The target is a DUF7693 domain-containing protein from Pseudomonas.

Target sequence: MTKSTTTVSAREAYQVLKDVALDTRTLQHPPTVSNGETTVVKVDDWEITLLTSNGVLIGCPSCVAPDGRTGHWHRFGTDPVSLLSAWEQARIEATLPTAALGENRLGTSAKA

Starting minibinder: SHALIEHMREAEEMYEEFKGMNARNKRKMRFWIRYIARQLEDPELKAMTFRFVRKLKRAKDKNRAFENYVKEVREFVARRQ

Co-folded model of the target and the binder:
């Protein structure tokens, strides 16, 4: 299905996620992360679908940009999360409520 | 059908990438494949792929397990021709 004349590249969505890891953008998430494999989060006006398991960030199968463009990635290594370093992924993982662990949704230090 | 052939091609490409992955990335790909399996419409292929995910988790030789899955998919697609 084609919804727009252009699509979101993995690099473009990666930059949004990198900004979350660097604390220059804020990730908003539902109060309870689904125990399924995917959770939709918001970063500014982006809607980003994340694939997670037990607090580990696995991938990003899709997103919707603020202008309505969409991105879809169907396998490991093609998606925006695959472009993040391990450190960046860990910073994003710390912001997810499913750390089951449960609480520090900010990646680091007193940004709260 | 066309969708089955596309899945077979994707499975082949994933296997080629999988062979070069470290253990951590192989585990992540297993979760990706489970996600893919949920999206599959053909019930036999879906069941085959979920079984593969479980086998891949347990396998000592994960590359061989994946290779066997690709062979199973090829045979499945061939039988549907």
């Amino acid at each position: 299905m084609t919804k727009s004349t252009t699509t979101v590249s993995a690099r473009e969505a990666y930059q949004v996620l990198k900004d979350v890891a660097l604390d220059t953008r804020t990730l908003q998430h539902p109060p309870t992360v689904s125990n399924g494999e995917t959770t939709v989060v918001k970063v500014d006006d982006w809607e980003i679908t994340l694939l997670t398991s037990n607090g580990v960030l696995i991938g990003c199968p899709s997103c919707v940009a603020p202008d309505g463009r969409t991105g879809h990635w169907h396998r490991f290594g093609t998606d925006p999360v695959s472009l993040l370093s391990a450190w960046e992924q860990a910073r994003i993982e710390a912001t997810l409520p499913t750390a089951a662990l449960g609480e520090n949704r900010l990646g680091t230090s007193a940004k709260a | 059908s066309h969708a089955l052939i596309e899945h077979m091609r994707e499975a082949e490409e994933m296997y080629e990438e999988f062979k070069g992955m470290n253990a951590r990335n192989k585990r992540k790909m297993r979760f990706w494949i489970r996600y893919i399996a949920r999206q599959l419409e053909d019930p036999e292929l879906k069941a085959m792929t979920f079984r593969f995910v479980r086998k891949l988790k347990r396998a000592k030789d994960k590359n061989r397990a994946f290779e066997n899955y690709v062979k199973e998919v090829r045979e499945f697609v061939a039988r549907r021709q």

All structures and binding effects here are model predictions, and experiments might show otherwise.

## Design 1: E13W, N25L, M29R

The prediction for E13W with N25L and M29R is that binding goes down. The binder's Glu13 and Glu17 both lose salt bridges to target Arg75, and Leu25 gives up Asn25's contact with target Phe76. Lost charge pairing is a plausible cause. The starting sequence remains the incumbent, the best design so far.

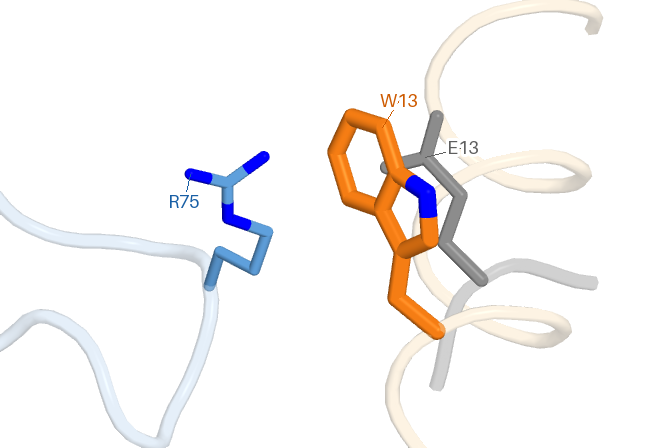
E13W beside target Arg75, with the old side chain gray, the new one orange and target residues blue. The close-ups each come from a single predicted structure, whose polar contacts are dashed; only those that persist from model to model count as bonds in the text.

## Design 2: K28V, R34Y

With K28V and R34Y in place, the binder is predicted to hold the target more loosely. Val28 still rests against target Ile58 and Phe76 but cannot make lysine's hydrogen bonds to target Gln89 and the Leu57 backbone. Neutral Tyr34 forfeits the salt bridge to target Glu37. Neither replacement is kept.

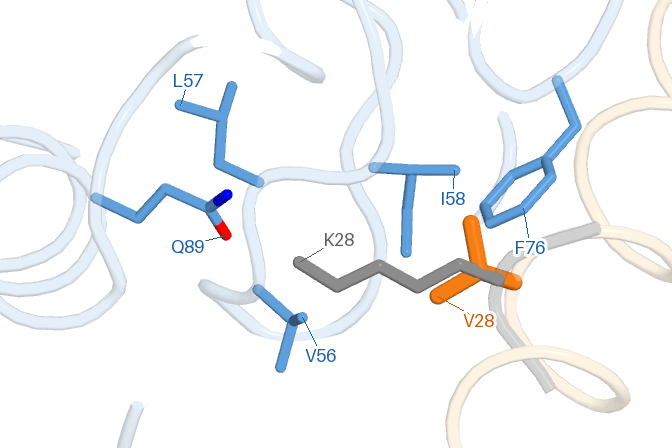
K28V among target Leu57, Ile58, Phe76 and Gln89.

## Design 3: K28D, W32Q

On this prediction, K28D and W32Q would make binding far weaker. In the incumbent, Trp32 nestles among target Leu51, Ile58 to Pro61, Trp73 to Phe76, and Asp79. Glutamine probably cannot fill that space, although the variant cannot be placed reliably enough to read its contacts.

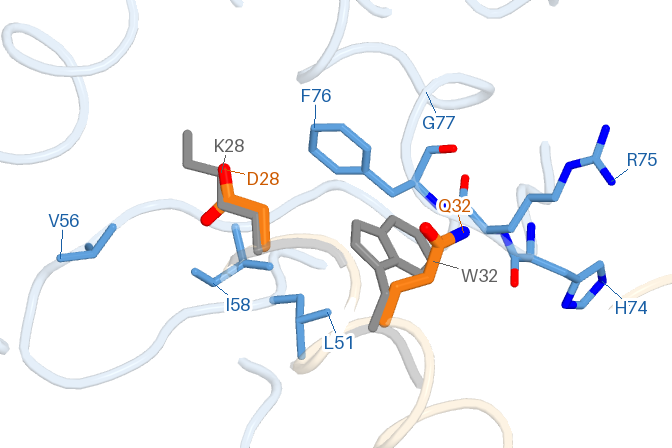
W32Q and K28D, laid onto the incumbent's pose, near target Leu51, Ile58 and Phe76.

## Design 4: M29V, W32I, Y35L

Where M29V, W32I and Y35L are made, predicted affinity falls sharply. All three shrink packing side chains: besides Trp32, the incumbent sets Met29 against target Phe76, and Tyr35 against target Thr38, Leu51 and Pro61. Poorer burial seems likely, but the new binding geometry is uncertain.

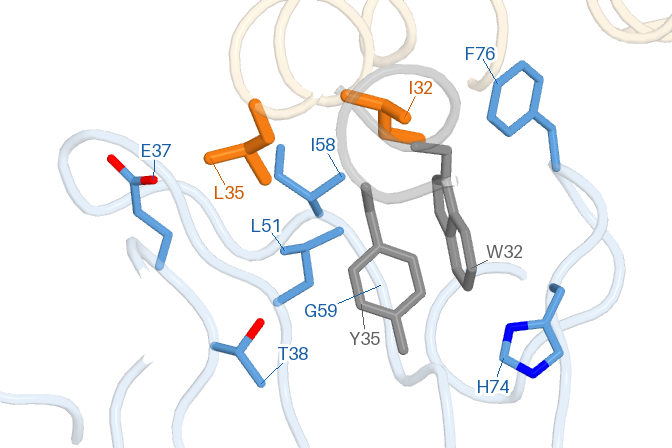
W32I and Y35L near target Thr38, Leu51, Ile58 and Phe76.

## Design 5: N25F, K55E

Modelled with the target, the variant carrying N25F and K55E appears to bind more strongly. Its new side chains do not explain why: Phe25 only grazes target Phe76, and position 55 has no lasting contact before or after. Elsewhere, the binder's Glu10, Trp32 and Ile36 gain interactions with target His74. This design becomes the incumbent.

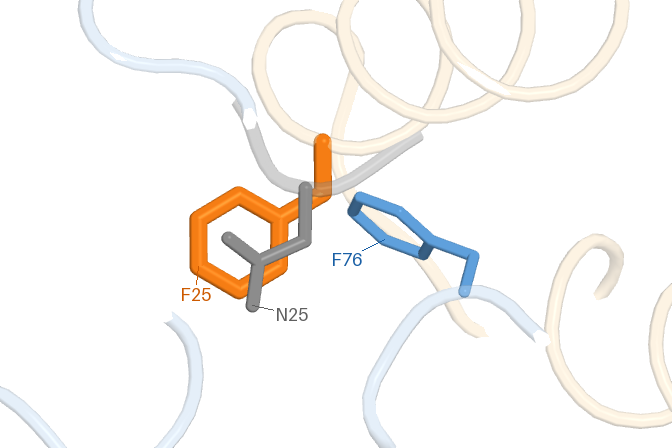
N25F beside target Phe76.

## Design 6: E10W, F31I

As computed, E10W with F31I may well give tighter binding than the incumbent. Trp10 trades a salt bridge with target Arg75 for a hydrogen bond to the target's His74 backbone. Ile31 retains phenylalanine's contacts with target Ser53 and Ile58 and adds Leu51, suggesting that a branched aliphatic group suits this patch. Although the binder's Lys28 loses its hydrogen bonds, both replacements carry forward.

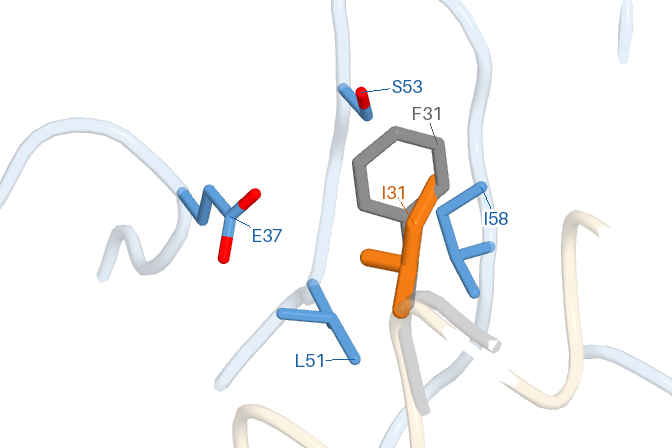
F31I among target Leu51, Ser53 and Ile58.

## Design 7: E17W, K28Y

For E17W with K28Y, predicted binding is down. Trp17 touches target Arg75 without glutamate's salt bridge, while Tyr28 lies against target Ile58 and Phe76 as lysine does. Aromatic bulk apparently does not compensate for the charges removed, and the incumbent stands.

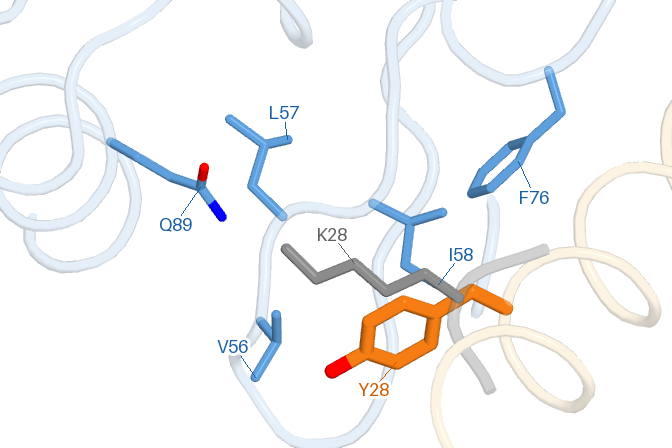
K28Y near target Ile58, Phe76 and Gln89.

## Design 8: R34P, I36Q

Once R34P and I36Q are introduced, the binder is expected to bind much more loosely. Gln36 adds a hydrogen bond to the backbone of target Trp73, but binder positions 34 and 38 both lose salt bridges to target Glu37. Proline, lacking a backbone amide hydrogen, may also distort the binder's second helix.

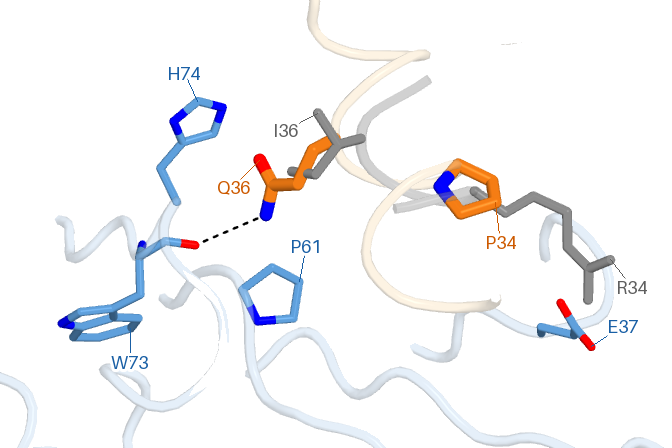
I36Q and R34P near target Glu37, Trp73 and His74.

## Design 9: K28D, R34V

By this prediction, K28D and R34V would weaken binding greatly. Asp28 still meets target Ile58 and Phe76 but carries the opposite charge to lysine, and Val34 cannot pair with target Glu37. The binder's Trp32 also sheds some contacts, so both charge and packing may contribute.

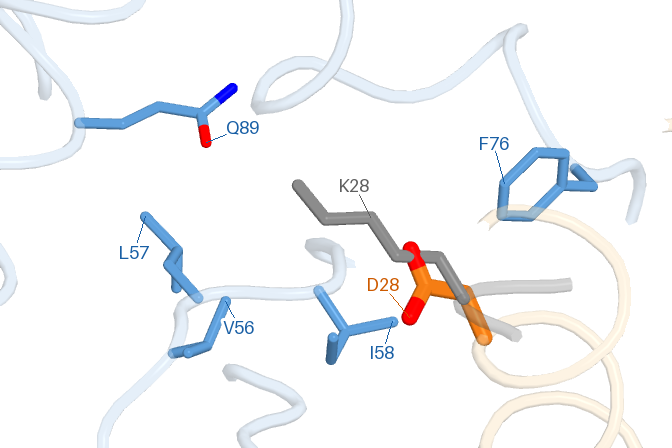
K28D near target Ile58, Phe76 and Gln89.

## Design 10: W10D, F25N, K26R

Where W10D, F25N and K26R are made, computed affinity climbs. Asp10 hydrogen-bonds to target His74 and touches Arg75, and the binder's His7 gains its own hydrogen bond to that histidine, perhaps because the bulky tryptophan is gone. The restored Asn25 only brushes target Phe76, and Arg26 makes no persistent contact. All three replacements enter the new incumbent.

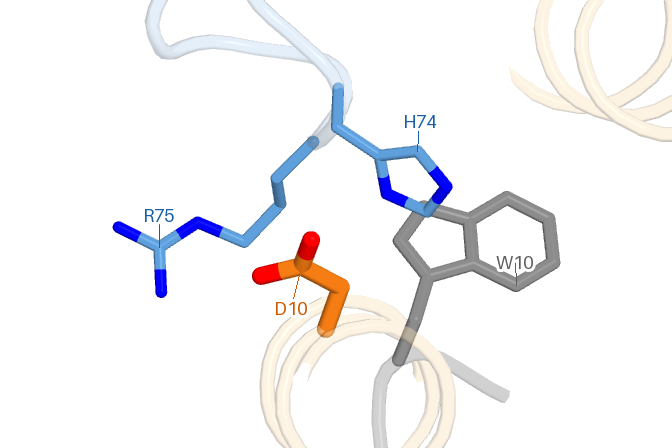
W10D beside target His74 and Arg75.

## Design 11: M14Y, R34P

In the modelled complex, M14Y with R34P seems to give a much weaker binder. Tyr14 keeps methionine's packing and adds a hydrogen bond to the backbone of target Phe76. However, proline again removes a salt bridge to target Glu37, and the binder's His7 leaves target His74.

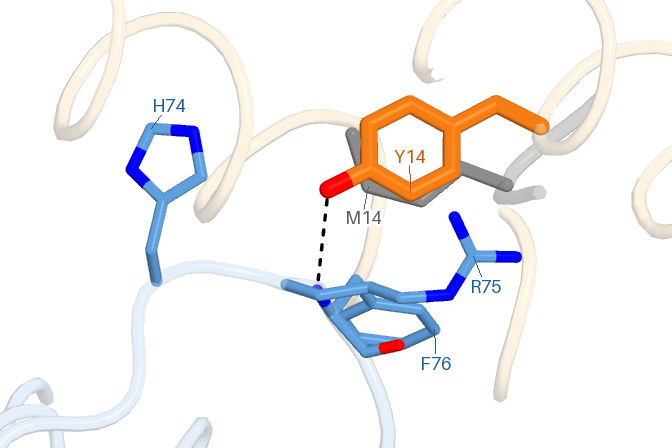
M14Y beside target His74, Arg75 and Phe76.

## Design 12: M29A, R38Y

The variant with M29A and R38Y may well bind far less tightly than the incumbent, according to the model. Ala29 still touches target Phe76 but has less nonpolar surface to offer. Tyr38 merely skims target Glu37, where arginine forms a salt bridge. The binder's His7 and Asp10 also lose their hydrogen bonds to target His74.

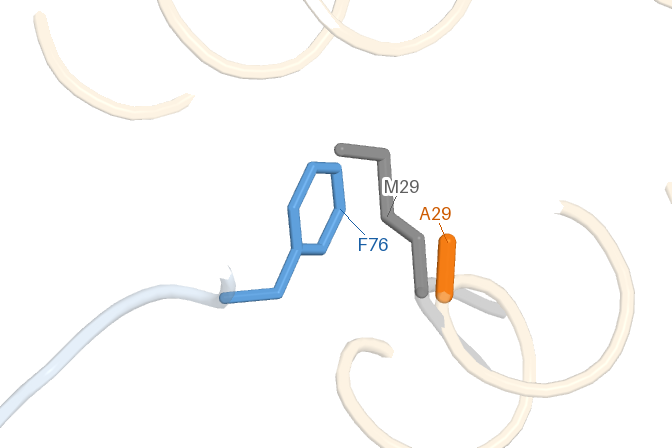
M29A beside target Phe76.

## Design 13: M21R, K28N

The computed call for M21R with K28N is that binding is sharply down. Arg21, in a binder loop, loses methionine's contact with target Phe76. Asn28 is polar but probably too short to reproduce the incumbent's hydrogen bonds to target Leu57 and Gln89. New hydrogen bonds to target Ser53 and Thr38 evidently do not compensate.

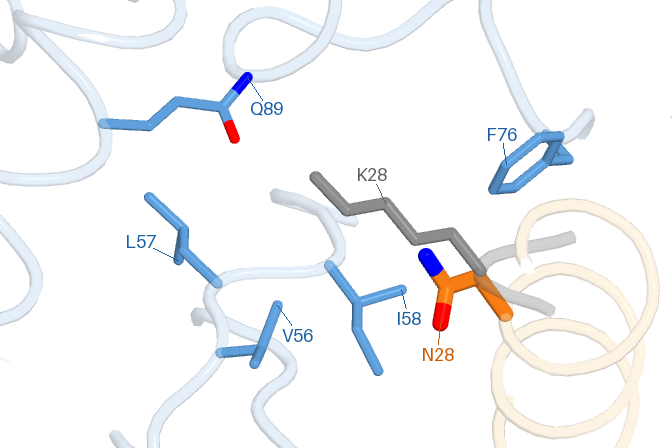
K28N among target Leu57, Ile58, Phe76 and Gln89.

## Design 14: R27L, I36F

With R27L and I36F installed, the binder is predicted to bind more loosely. Leu27 loses a marginal contact with target Ser53, and Phe36, like isoleucine, leans on target His74. The binder's His7 and Asp10 no longer pack against that histidine, possibly because the larger ring crowds the site.

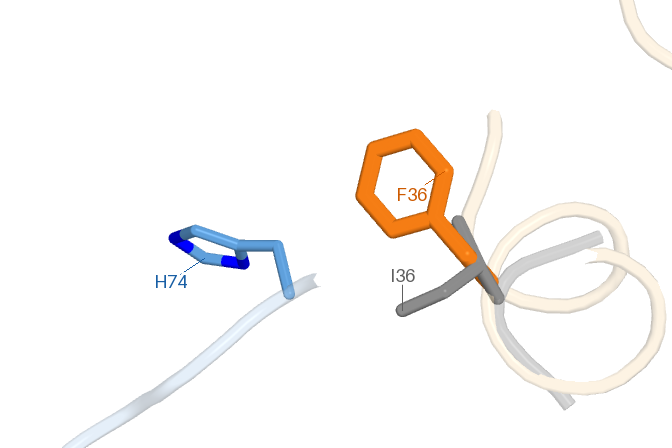
I36F beside target His74.

## Design 15: D10Y, K60S

On this prediction, D10Y and K60S would make binding weaker. Tyr10 touches target His74 without aspartate's hydrogen bond, and the binder's His7 disengages too. Binder position 60 has no stable contact in either design, so position 10 is the likelier cause.

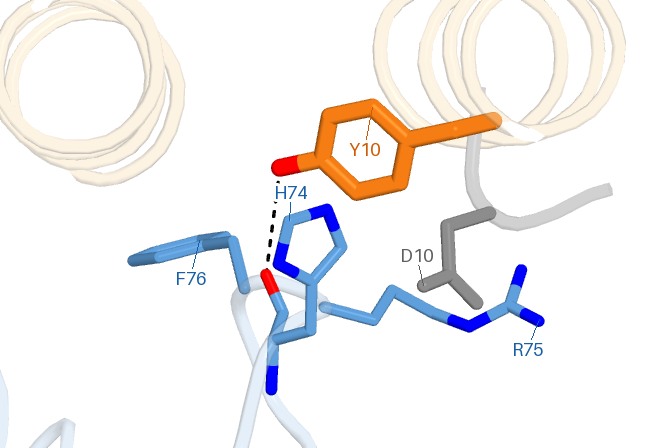
D10Y near target His74, Arg75 and Phe76.

## Design 16: E13A, K28I

Where E13A and K28I are made, expected affinity drops steeply. Both positions keep their packing partners, but Ala13 loses the salt bridge to target Arg75, and Ile28 the hydrogen bonds to target Leu57 and Gln89. Nonpolar contact alone appears insufficient, even though the binder's Glu17 now pairs with target Arg75.

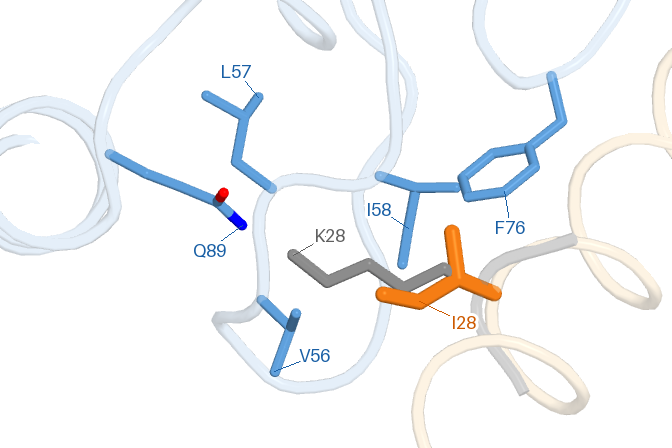
K28I among target Leu57, Ile58, Phe76 and Gln89.

## Design 17: M29A, W32Y

Modelled with the target, the variant carrying M29A and W32Y is seemingly a weaker binder. Ala29 stays against target Phe76. Tyr32 preserves much of tryptophan's packing but loses target Cys60 and His74, hydrogen-bonding instead to the backbone of target Trp73. A single ring may be only a partial substitute, and neither replacement is kept.

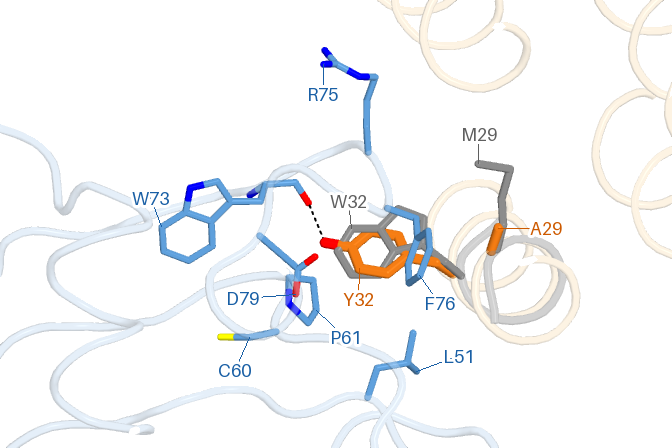
W32Y and M29A near target Leu51, Cys60, Trp73 and Phe76.

## What the target wants

Design 10 is best overall and is predicted to bind far better than the start, from which it differs by E10D, K26R, F31I and K55E.

Final sequence: SHALIEHMRDAEEMYEEFKGMNARNRRKMRIWIRYIARQLEDPELKAMTFRFVRELKRAKDKNRAFENYVKEVREFVARRQ

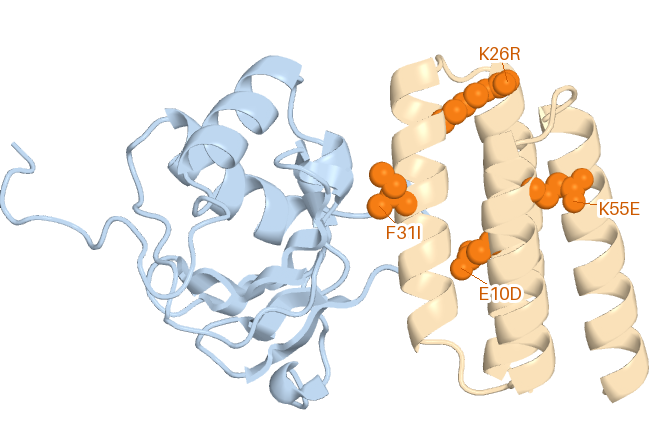
The final complex, with the target pale blue, the binder pale orange and side chains that differ from the start as orange spheres.

Because replacements always come in groups, individual preferences are inferences. The predictions favor a nonpolar core on the binder: a large aromatic Trp32, flanked by Ile31 and Tyr35 on the target's Leu51 and Ile58 patch, with Met14, Met21 and Met29 around target Phe76 and Ile36 against target His74.

Around that core, they favor matched polar groups: Arg34 and Arg38 for target Glu37, Glu13 for target Arg75, a long, positive Lys28 for target Leu57 and Gln89, and hydrogen bonds from His7 and Asp10 to target His74. They disfavor shrinking Trp32 or Met29, placing proline at position 34 in the second helix, and removing or reversing the charges at binder positions 13, 28, 34 and 38.